# Lecture Notes: Substitutions at a Binder Interface with a PAS Domain Protein

The target is a PAS domain protein from Alphaproteobacteria; the sequence shown may be one domain of it.

Target sequence: MIQIYPSEDYPDFSYMNEPHPIEAQSLQPAHPVMAFYQYWLSLNDGKTPHRTTFNPFKVPSALPWIILFEQVAASDDPEAEPDYRVRLHGSGISAVIKASWKGRLLSQQMDHAMFLKRCAEFKRVLDSGQPQFSRGDMIVNQIKWIITRGIFPMHVEGGSPQIFFLGVSEKHI

Starting binder, the first parent sequence: SKEEKIELVKILIKIALKFGKTDDSNEEIVDIFAKKFSKKTLKEMSEEELSKLSSMLADIISMYLELNS

Co-folded model of the target and the binder:
Amino acid sequence: MIQIYPSEDYPDFSYMNEPHPIEAQSLQPAHPVMAFYQYWLSLNDGKTPHRTTFNPFKVPSALPWIILFEQVAASDDPEAEPDYRVRLHGSGISAVIKASWKGRLLSQQMDHAMFLKRCAEFKRVLDSGQPQFSRGDMIVNQIKWIITRGIFPMHVEGGSPQIFFLGVSEKHI
Amino acid sequence: SKEEKIELVKILIKIALKFGKTDDSNEEIVDIFAKKFSKKTLKEMSEEELSKLSSMLADIISMYLELNS
């Protein structure tokens, strides 16, 4: 029996706890996050690749779990935290969230405290130029999911930086 | 129906081939994708297999559209 998390106690999307860091090498080679990581490493000798080098046919197992974010200005204040707009997301993400988030802002999907934590982790990835990996429990539409996360930076020539976010999600029984 | 799913997959392959223009893109891309998913012809696939293949093709096409925008 799947446990239901009532909407009056849980928003439509939330992490139950802050995701815990993991090492990518703890994942099986065929895991979609690991497959994407190996491909990402190959594109620019372990450094942040340009988005133009990405070929979707090289990582078909990862595509269902991608959310592509672009960094956008939240206000005219240059000291304000940036926001992130969803450019697209894969069919696996669509099945979990039961909606289209295309065009939505990250700040619109969660409370402000959670949004700031997500911005901080995206900033660490963009500043370091290196991906980060984590695992956690999230509630989406009253159902608990185990999510394995990979956050990957991508350069865009003449544009705002992008994040290829992978959220490989499994229902928690 | 299964026949409708087969026709959908054929359409999605044609679209993916159009976007995947490389030295070996048209025929080789379809062959590579089919080999990774199944060693079956479309007629040999179950409805569930056809649905999974169509979702995979749709994800590939969506990413190509984004990368070319």
């Amino acid at each position: 029996m799947i446990q239901i998390y009532p909407s009056e106690d849980y928003p439509d999307f939330s992490y139950m706890n802050e995701p815990h860091p993991i090492e990518a090498q703890s994942l099986q080679p065929a895991h979609p996050v690991m497959a994407f990581y190996q491909y990402w490493l190959s594109l620019n000798d372990g450094k942040t690749p340009h988005r133009t080098t990405f070929n979707p046919f090289k990582v078909p197992s990862a595509l269902p779990w991608i959310i592509l974010f672009e960094q956008v200005a939240a206000s005219d204040d240059p000291e304000a935290e940036p926001d992130y707009r969803v450019r697209l997301h894969g069919s696996g993400i669509s099945a979990v969230i039961k909606a289209s988030w295309k065009g939505r802002l990250l700040s619109q999907q969660m409370d402000h405290a959670m949004f700031l934590k997500r911005c901080a982790e995206f900033k660490r990835v963009l500043d370091s130029g290196q991906p980060q990996f984590s695992r956690g429990d999230m509630i989406v539409n009253q159902i608990k999911w185990i999510i394995t996360r990979g956050i990957f930076p991508m350069h865009v020539e003449g544009g705002s930086p992008q994040i290829f976010f992978l959220g490989v999600s499994e229902k928690h029984i | 129906s299964k026949e409708e799913k087969i026709e959908l997959v054929k359409i999605l392959i044609k679209i993916a081939l159009k976007f995947g223009k490389t030295d070996d893109s048209n025929e080789e891309i379809v062959d590579i994708f089919a080999k990774k998913f199944s060693k079956k012809t479309l007629k040999e696939m179950s409805e569930e297999e056809l649905s999974k293949l169509s979702s995979m093709l749709a994800d590939i096409i969506s990413m190509y559209l984004e990368l070319n925008s």

Every structure and every verdict on binding in these notes is computed; none comes from a measured affinity.

## Trial 1: S62D + M63A + L67F

The S62D + M63A + L67F variant should, by prediction, bind the target about as well as the parent sequence. All three positions lie on the binder's helix 4. Leu67 touches target Arg51, Phe54 and Pro56; Phe67 keeps these and adds Leu68, Met154 and Phe164. Met63, however, gives up Phe54, Ile66, Leu88 and Phe164 when it becomes Ala63, which touches Pro56 and Leu63. Asp62, like Ser62, makes only marginal contact. Perhaps the larger aromatic ring offsets what the smaller alanine loses. The parent sequence stays unchanged.

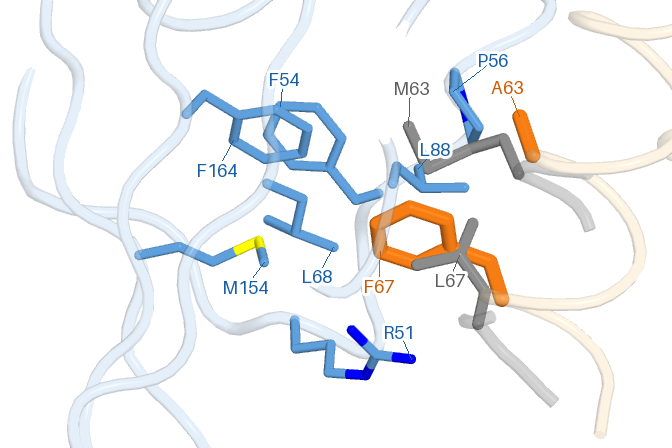
Close-up of L67F and M63A, with the old side chains gray, the new ones orange and target residues including Arg51, Phe54, Met154 and Phe164 blue. Here and below, any dashes link polar atoms that lie close in one sampled model; a bond that most other predictions lack is treated as absent in the text.

## Trial 2: D59E + I60T + L67I

Following D59E + I60T + L67I, predicted binding is sharply reduced. In helix 4, Asp59 hydrogen-bonds to Ser91, including its backbone, and touches Leu63 and Gly90. Glu59 keeps the hydrogen bonds but trades those two neighbors for Pro64. Thr60 still reaches Phe57 and Leu63, and Ile67 loses Pro56. Polar threonine may suit this greasy patch less well than isoleucine, but the contacts do not account for so large a drop. The parent sequence is kept.

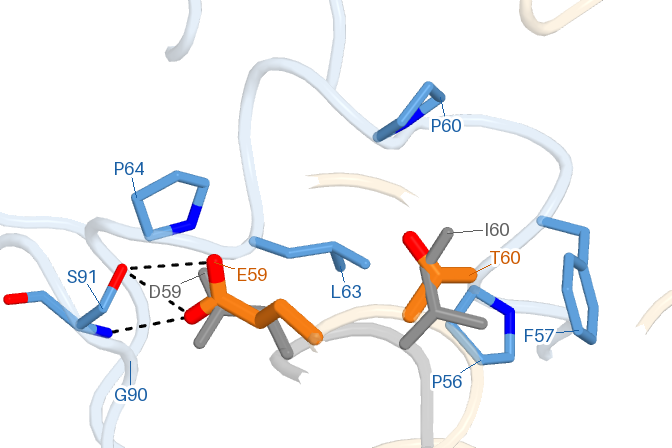
Close-up of D59E and I60T, with target residues including Phe57, Leu63, Pro64 and Ser91.

## Trial 3: F33I + Y64N + E66K

Set against the parent sequence, F33I + Y64N + E66K comes out far worse in predicted binding. Phe33, on helix 2, rests against target Phe57. On helix 4, Tyr64 touches Pro56 and Phe57 and hydrogen-bonds to Asn55, while Glu66 forms salt bridges with Arg51 and Arg87. The model cannot place the variant reliably, so its new contacts are unknown. A likely contributor is charge: Lys66 would bring a positive group to two arginines. None of the three is carried forward.

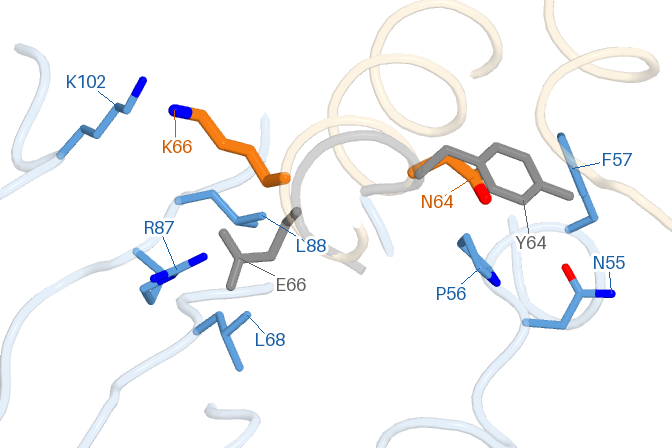
Close-up of E66K and Y64N, with target residues including Asn55, Phe57, Arg87 and Leu88.

## Trial 4: G20A + M63A + L67F

Introduce G20A + M63A + L67F and what you get is a predicted improvement in binding. Gly20, on helix 1, has no lasting contact with the target; Ala20 meets Phe57, which binder residues Phe19 and Asn26 now touch too. Phe67 again reaches Leu68, Met154 and Phe164, and Ala63 again settles for Pro56 and Leu63. Tyr64 loses its hydrogen bond to Asn55. The added nonpolar contact around Phe57 may help, though Trial 1 differs at position 62 as well as 20, so G20A is not isolated. All three substitutions enter the parent sequence.

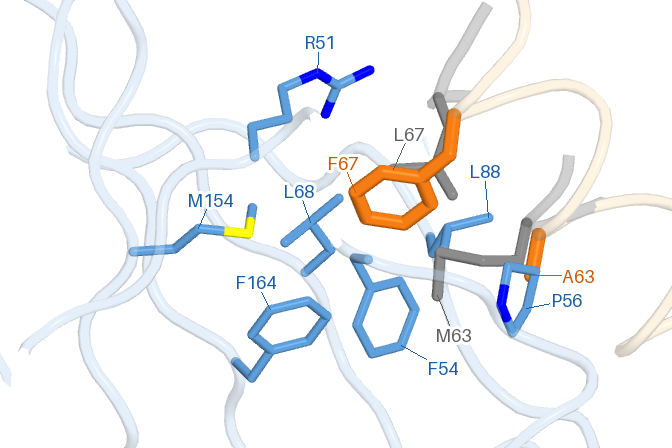
Close-up of L67F and M63A, with target residues including Phe54, Leu68, Met154 and Phe164.

## Trial 5: I29L + S62D + F67Y

Per the model, binding after I29L + S62D + F67Y moves sharply downward relative to the parent sequence. Leu29, on helix 2, still touches Phe57, as Ile29 does. Asp62 only grazes Leu88 and Lys102. Tyr67 keeps most of Phe67's neighbors but loses Met154, and Phe19 comes away from Phe57. Tyrosine's polar hydroxyl may be unwelcome in this largely nonpolar pocket. The parent sequence does not change.

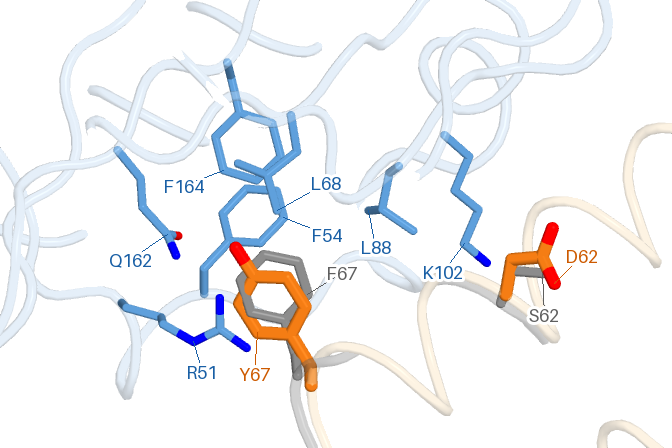
Close-up of F67Y and S62D, with target residues including Phe54, Leu68, Lys102 and Phe164.

## Trial 6: F19W + N26E + E66K

When F19W + N26E + E66K is introduced into the parent sequence, predicted binding declines steeply. Phe19, on helix 1, touches Phe57; Asn26, in the loop that follows, touches it too and hydrogen-bonds to Asn55. Glu66 pairs with Arg51 and Arg87. No trustworthy placement of the variant emerges, so the fate of these contacts is unclear. As in Trial 3, lysine's charge is the wrong sign for two arginines, a plausible part of the loss. The parent sequence stands.

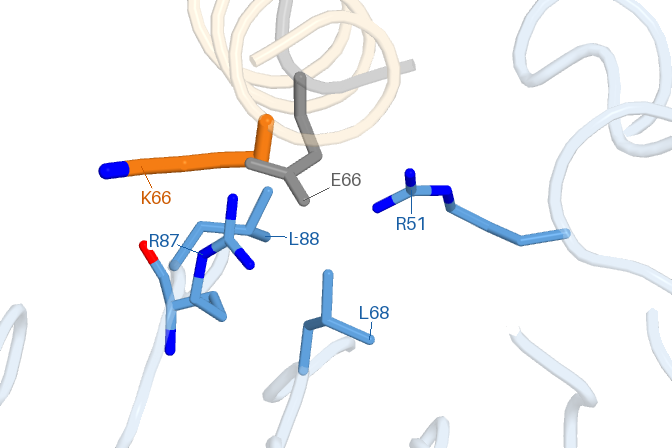
Close-up of E66K, with target residues Arg51, Leu68, Arg87 and Leu88.

## Trial 7: S25E + N26I + F67Y

The S25E + N26I + F67Y variant should bind the target much less tightly than the parent sequence, according to the model. In the loop, Ser25's backbone hydrogen-bonds to target Lys58; Glu25 loses that bond and touches Phe57 instead. Ile26 holds no lasting contact, and its nonpolar side chain cannot replace asparagine's hydrogen bond to Asn55, which may explain some of the decline. Tyr67 again misses Met154, though it gains Pro56. These changes are dropped.

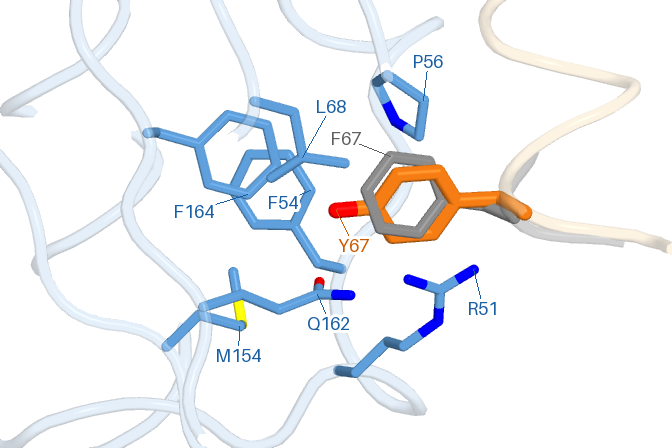
Close-up of F67Y, with target residues including Arg51, Phe54, Met154 and Phe164.

## Trial 8: A16E + A20T + I29T

Following A16E + A20T + I29T, predicted binding is plainly reduced. All three positions face target Phe57. Glu16 makes firmer contact with it than Ala16 does, but Thr20 only brushes it and Thr29 loses it, as do Phe19 and Asn26. More polar side chains probably make poorer partners for this aromatic ring. The parent sequence remains as before.

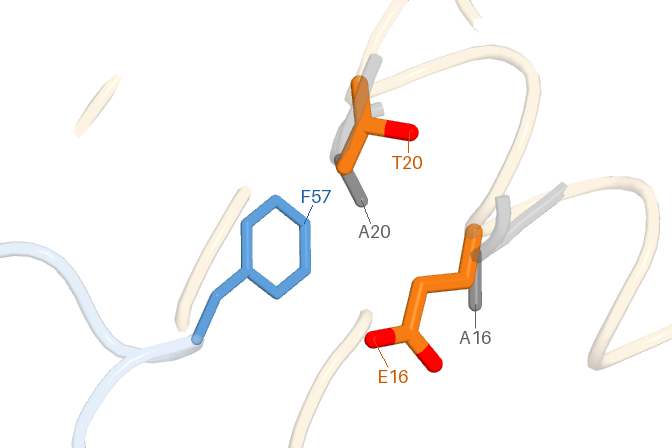
Close-up of A20T and A16E beside target residue Phe57.

## Trial 9: A16T + D59E + E66M

Compared with the parent sequence, A16T + D59E + E66M is far worse in predicted binding. Ala16 sits at the edge of Phe57, Asp59 hydrogen-bonds to Ser91, and Glu66 holds its two arginines. The variant's placement is too uncertain to show what replaces these contacts. One likely cost is that uncharged Met66 cannot form a salt bridge with Arg51 or Arg87. Nothing is carried forward.

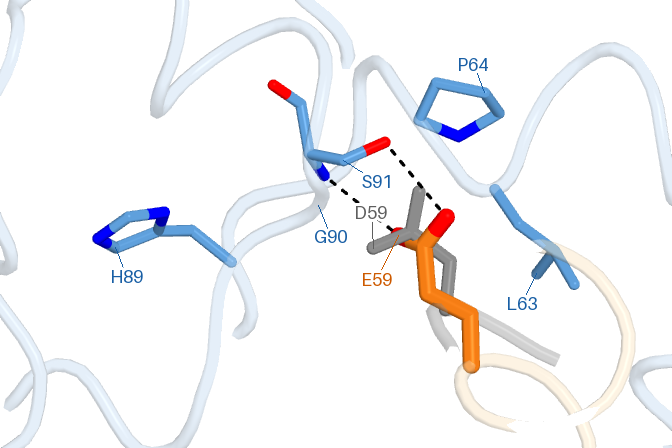
Close-up of D59E, with target residues including Leu63, Pro64, Gly90 and Ser91.

## Trial 10: F19H + D59M + S62M

Introduce F19H + D59M + S62M and what you get is a large predicted decline in binding. Phe19 touches Phe57, Asp59 hydrogen-bonds to Ser91, and Ser62 only skims Leu88. The modelled complex is again unreliable. Methionine at 59 lacks the carboxylate that bonds to Ser91, which may matter here. The parent sequence is retained.

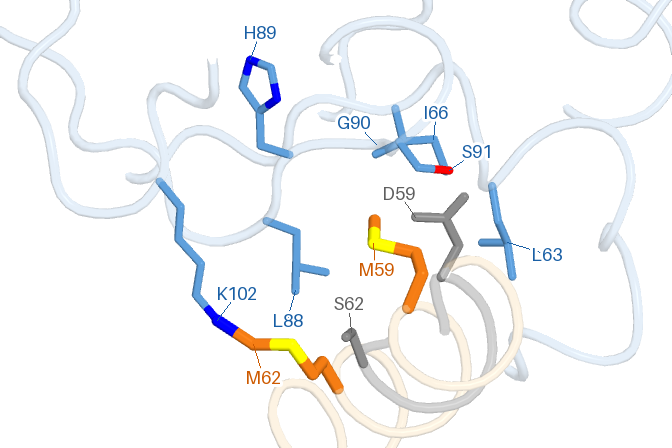
Close-up of D59M and S62M, with target residues including Leu63, Leu88, Ser91 and Lys102.

## Trial 11: D23E + I29E + D59S

Per the model, binding after D23E + I29E + D59S moves steeply downward relative to the parent sequence. Asp23, in the loop, lies at the margin near Asn55; Ile29 touches Phe57; Asp59 bonds to Ser91. With no dependable placement, the new contacts cannot be read. Glu29 would put a charge where a nonpolar side chain meets an aromatic ring, a probable penalty. The substitutions are set aside.

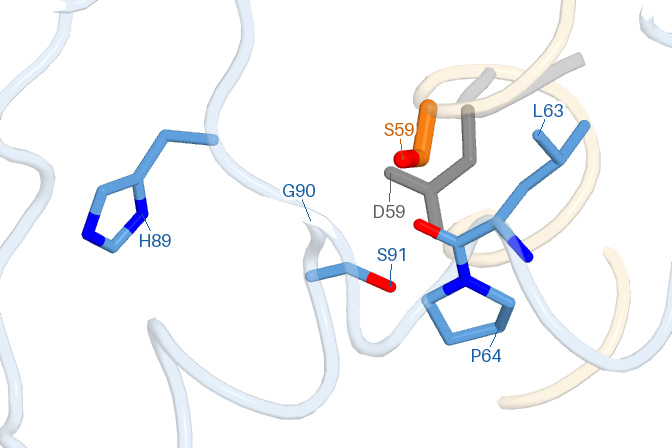
Close-up of D59S, with the variant laid onto the earlier design's pose and target residues including Leu63, Gly90 and Ser91.

## Trial 12: D23E + S25T + F67I

When D23E + S25T + F67I is introduced into the parent sequence, predicted binding declines plainly. Glu23 finds no lasting contact, and Thr25 loses the backbone hydrogen bond to Lys58. Ile67 keeps Phe54 and gains Pro56 but loses Arg51, Leu68, Met154 and Phe164. A smaller, non-aromatic side chain probably fills this pocket less well. The parent sequence holds.

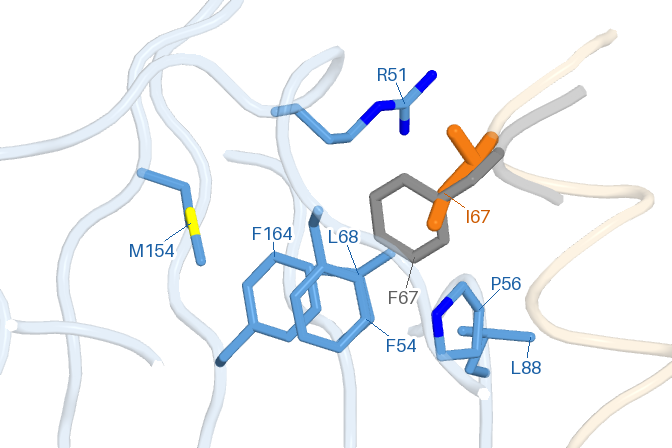
Close-up of F67I, with target residues including Arg51, Phe54, Met154 and Phe164.

## Trial 13: A20Y + N26L + S55Q

The A20Y + N26L + S55Q variant should bind the target far less tightly than the parent sequence, by prediction. Tyr20 still touches Phe57, and Gln55, on helix 4, stays as marginal to Ser91 as Ser55. Leu26 loses both Phe57 and the hydrogen bond to Asn55, which its nonpolar side chain cannot make. That may contribute, but the contacts leave the size of the drop unexplained. No substitution is kept.

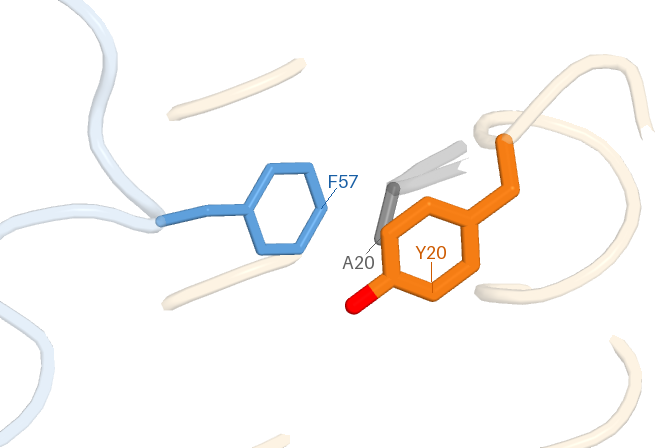
Close-up of A20Y beside target residue Phe57.

## Trial 14: I29L + M56R + E66Y

Following I29L + M56R + E66Y, predicted binding is greatly reduced. Leu29 retains Phe57, and Arg56, on helix 4, gains Pro64. Tyr66 keeps its backbone hydrogen bond to Arg51 and adds one to Gln162, yet loses both salt bridges. Losing the negative charge between two arginines is the likeliest cost visible here. The parent sequence is unchanged.

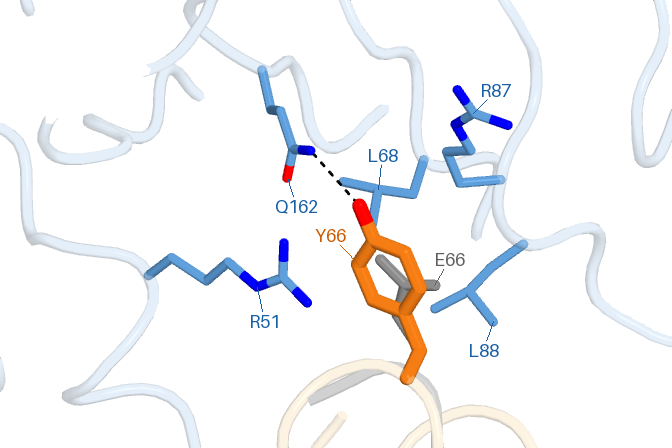
Close-up of E66Y, with target residues Arg51, Leu68, Arg87, Leu88 and Gln162.

## Trial 15: F19L + D59E + F67L

Against the parent sequence, F19L + D59E + F67L gives plainly worse predicted binding. Leu19 loses Phe57. Glu59 keeps its hydrogen bonds to Ser91 but not Leu63. Leu67 touches Arg51, Phe54 and Leu88, missing Leu68, Met154 and Phe164. The binder also shifts on the target, which blurs the comparison, but losing two aromatic rings may weaken the nonpolar contact. The parent sequence stays.

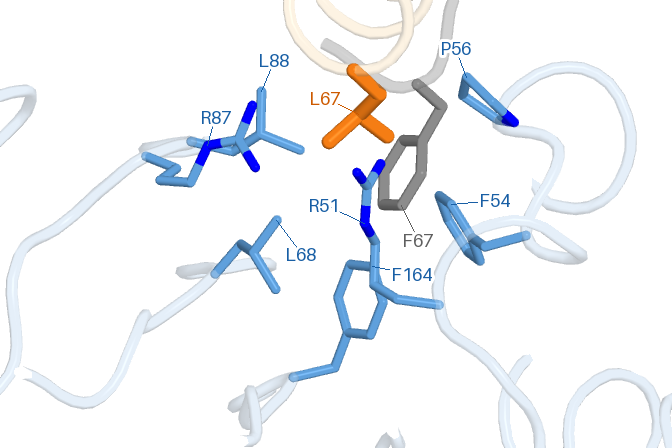
Close-up of F67L, with target residues including Arg51, Phe54, Leu68 and Phe164.

## Trial 16: E44K + I60V + S62D

Introduce E44K + I60V + S62D and what you get is a predicted improvement in binding. Lys44, on helix 3, touches nothing on the target, as with Glu44. Val60 keeps Phe57 and Leu63 and adds Pro60. Asp62 now contacts Leu88 and forms a salt bridge with Lys102, a pairing of opposite charges that may help. The three are not separated, so none earns the credit alone. All enter the parent sequence.

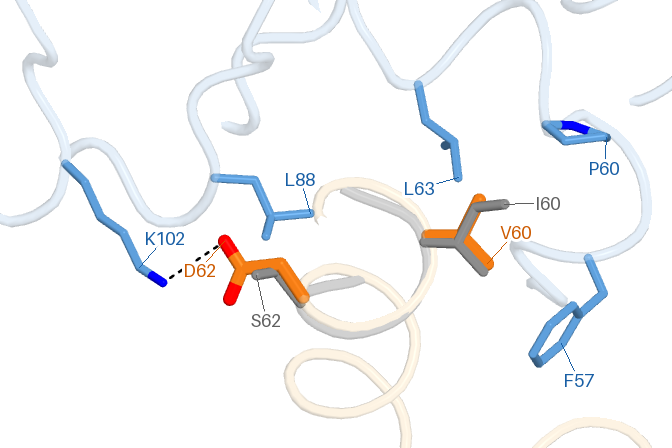
Close-up of I60V and S62D, with target residues Phe57, Pro60, Leu63, Leu88 and Lys102.

## The Final Design

The last parent sequence is the overall best, predicted to bind far better than the starting binder. It carries G20A, E44K, I60V, S62D, M63A and L67F.

Final sequence: SKEEKIELVKILIKIALKFAKTDDSNEEIVDIFAKKFSKKTLKKMSEEELSKLSSMLADVIDAYLEFNS

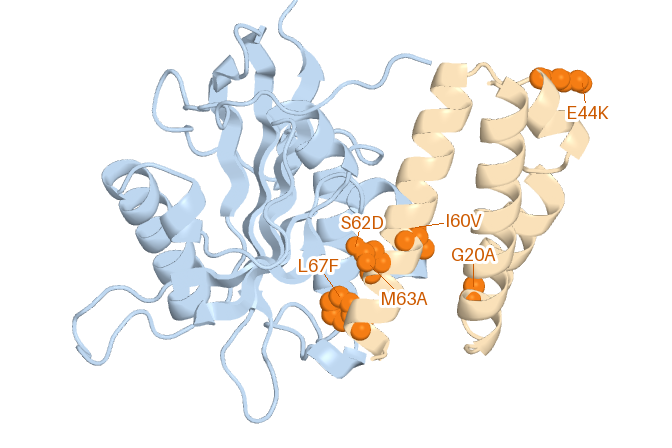
The whole final complex, with the target pale blue, the binder pale orange and the side chains that differ from the start shown as orange spheres.

## What This Target Wants from a Binder

The predictions favor a helix 4 that combines charge with nonpolar bulk. Position 66 wants glutamate, facing Arg51 and Arg87; lysine, methionine and tyrosine all appear only in much weaker variants. Position 59 favors aspartate, bonded to Ser91: even glutamate, which can keep those bonds, never appears in an improved design. Position 67 favors phenylalanine among Phe54, Leu68, Met154 and Phe164, over tyrosine, isoleucine or leucine. Alanine at 63 is supported only alongside that phenylalanine.

Around target Phe57, the predictions favor Phe19, Ala20, Ile29 and a nonpolar residue at 60. Polar or charged replacements there are best avoided, though leucine at 29 keeps the contact and its effect is unresolved. In the loop, Ser25 and Asn26 are worth keeping for their hydrogen bonds to Lys58 and Asn55.

Aspartate at 62 is a conditional choice: its trials range from much worse to better, and only in the improved design does it form the salt bridge with Lys102. Because substitutions were always tested in groups, each of these preferences is a lead to test singly, not a settled rule.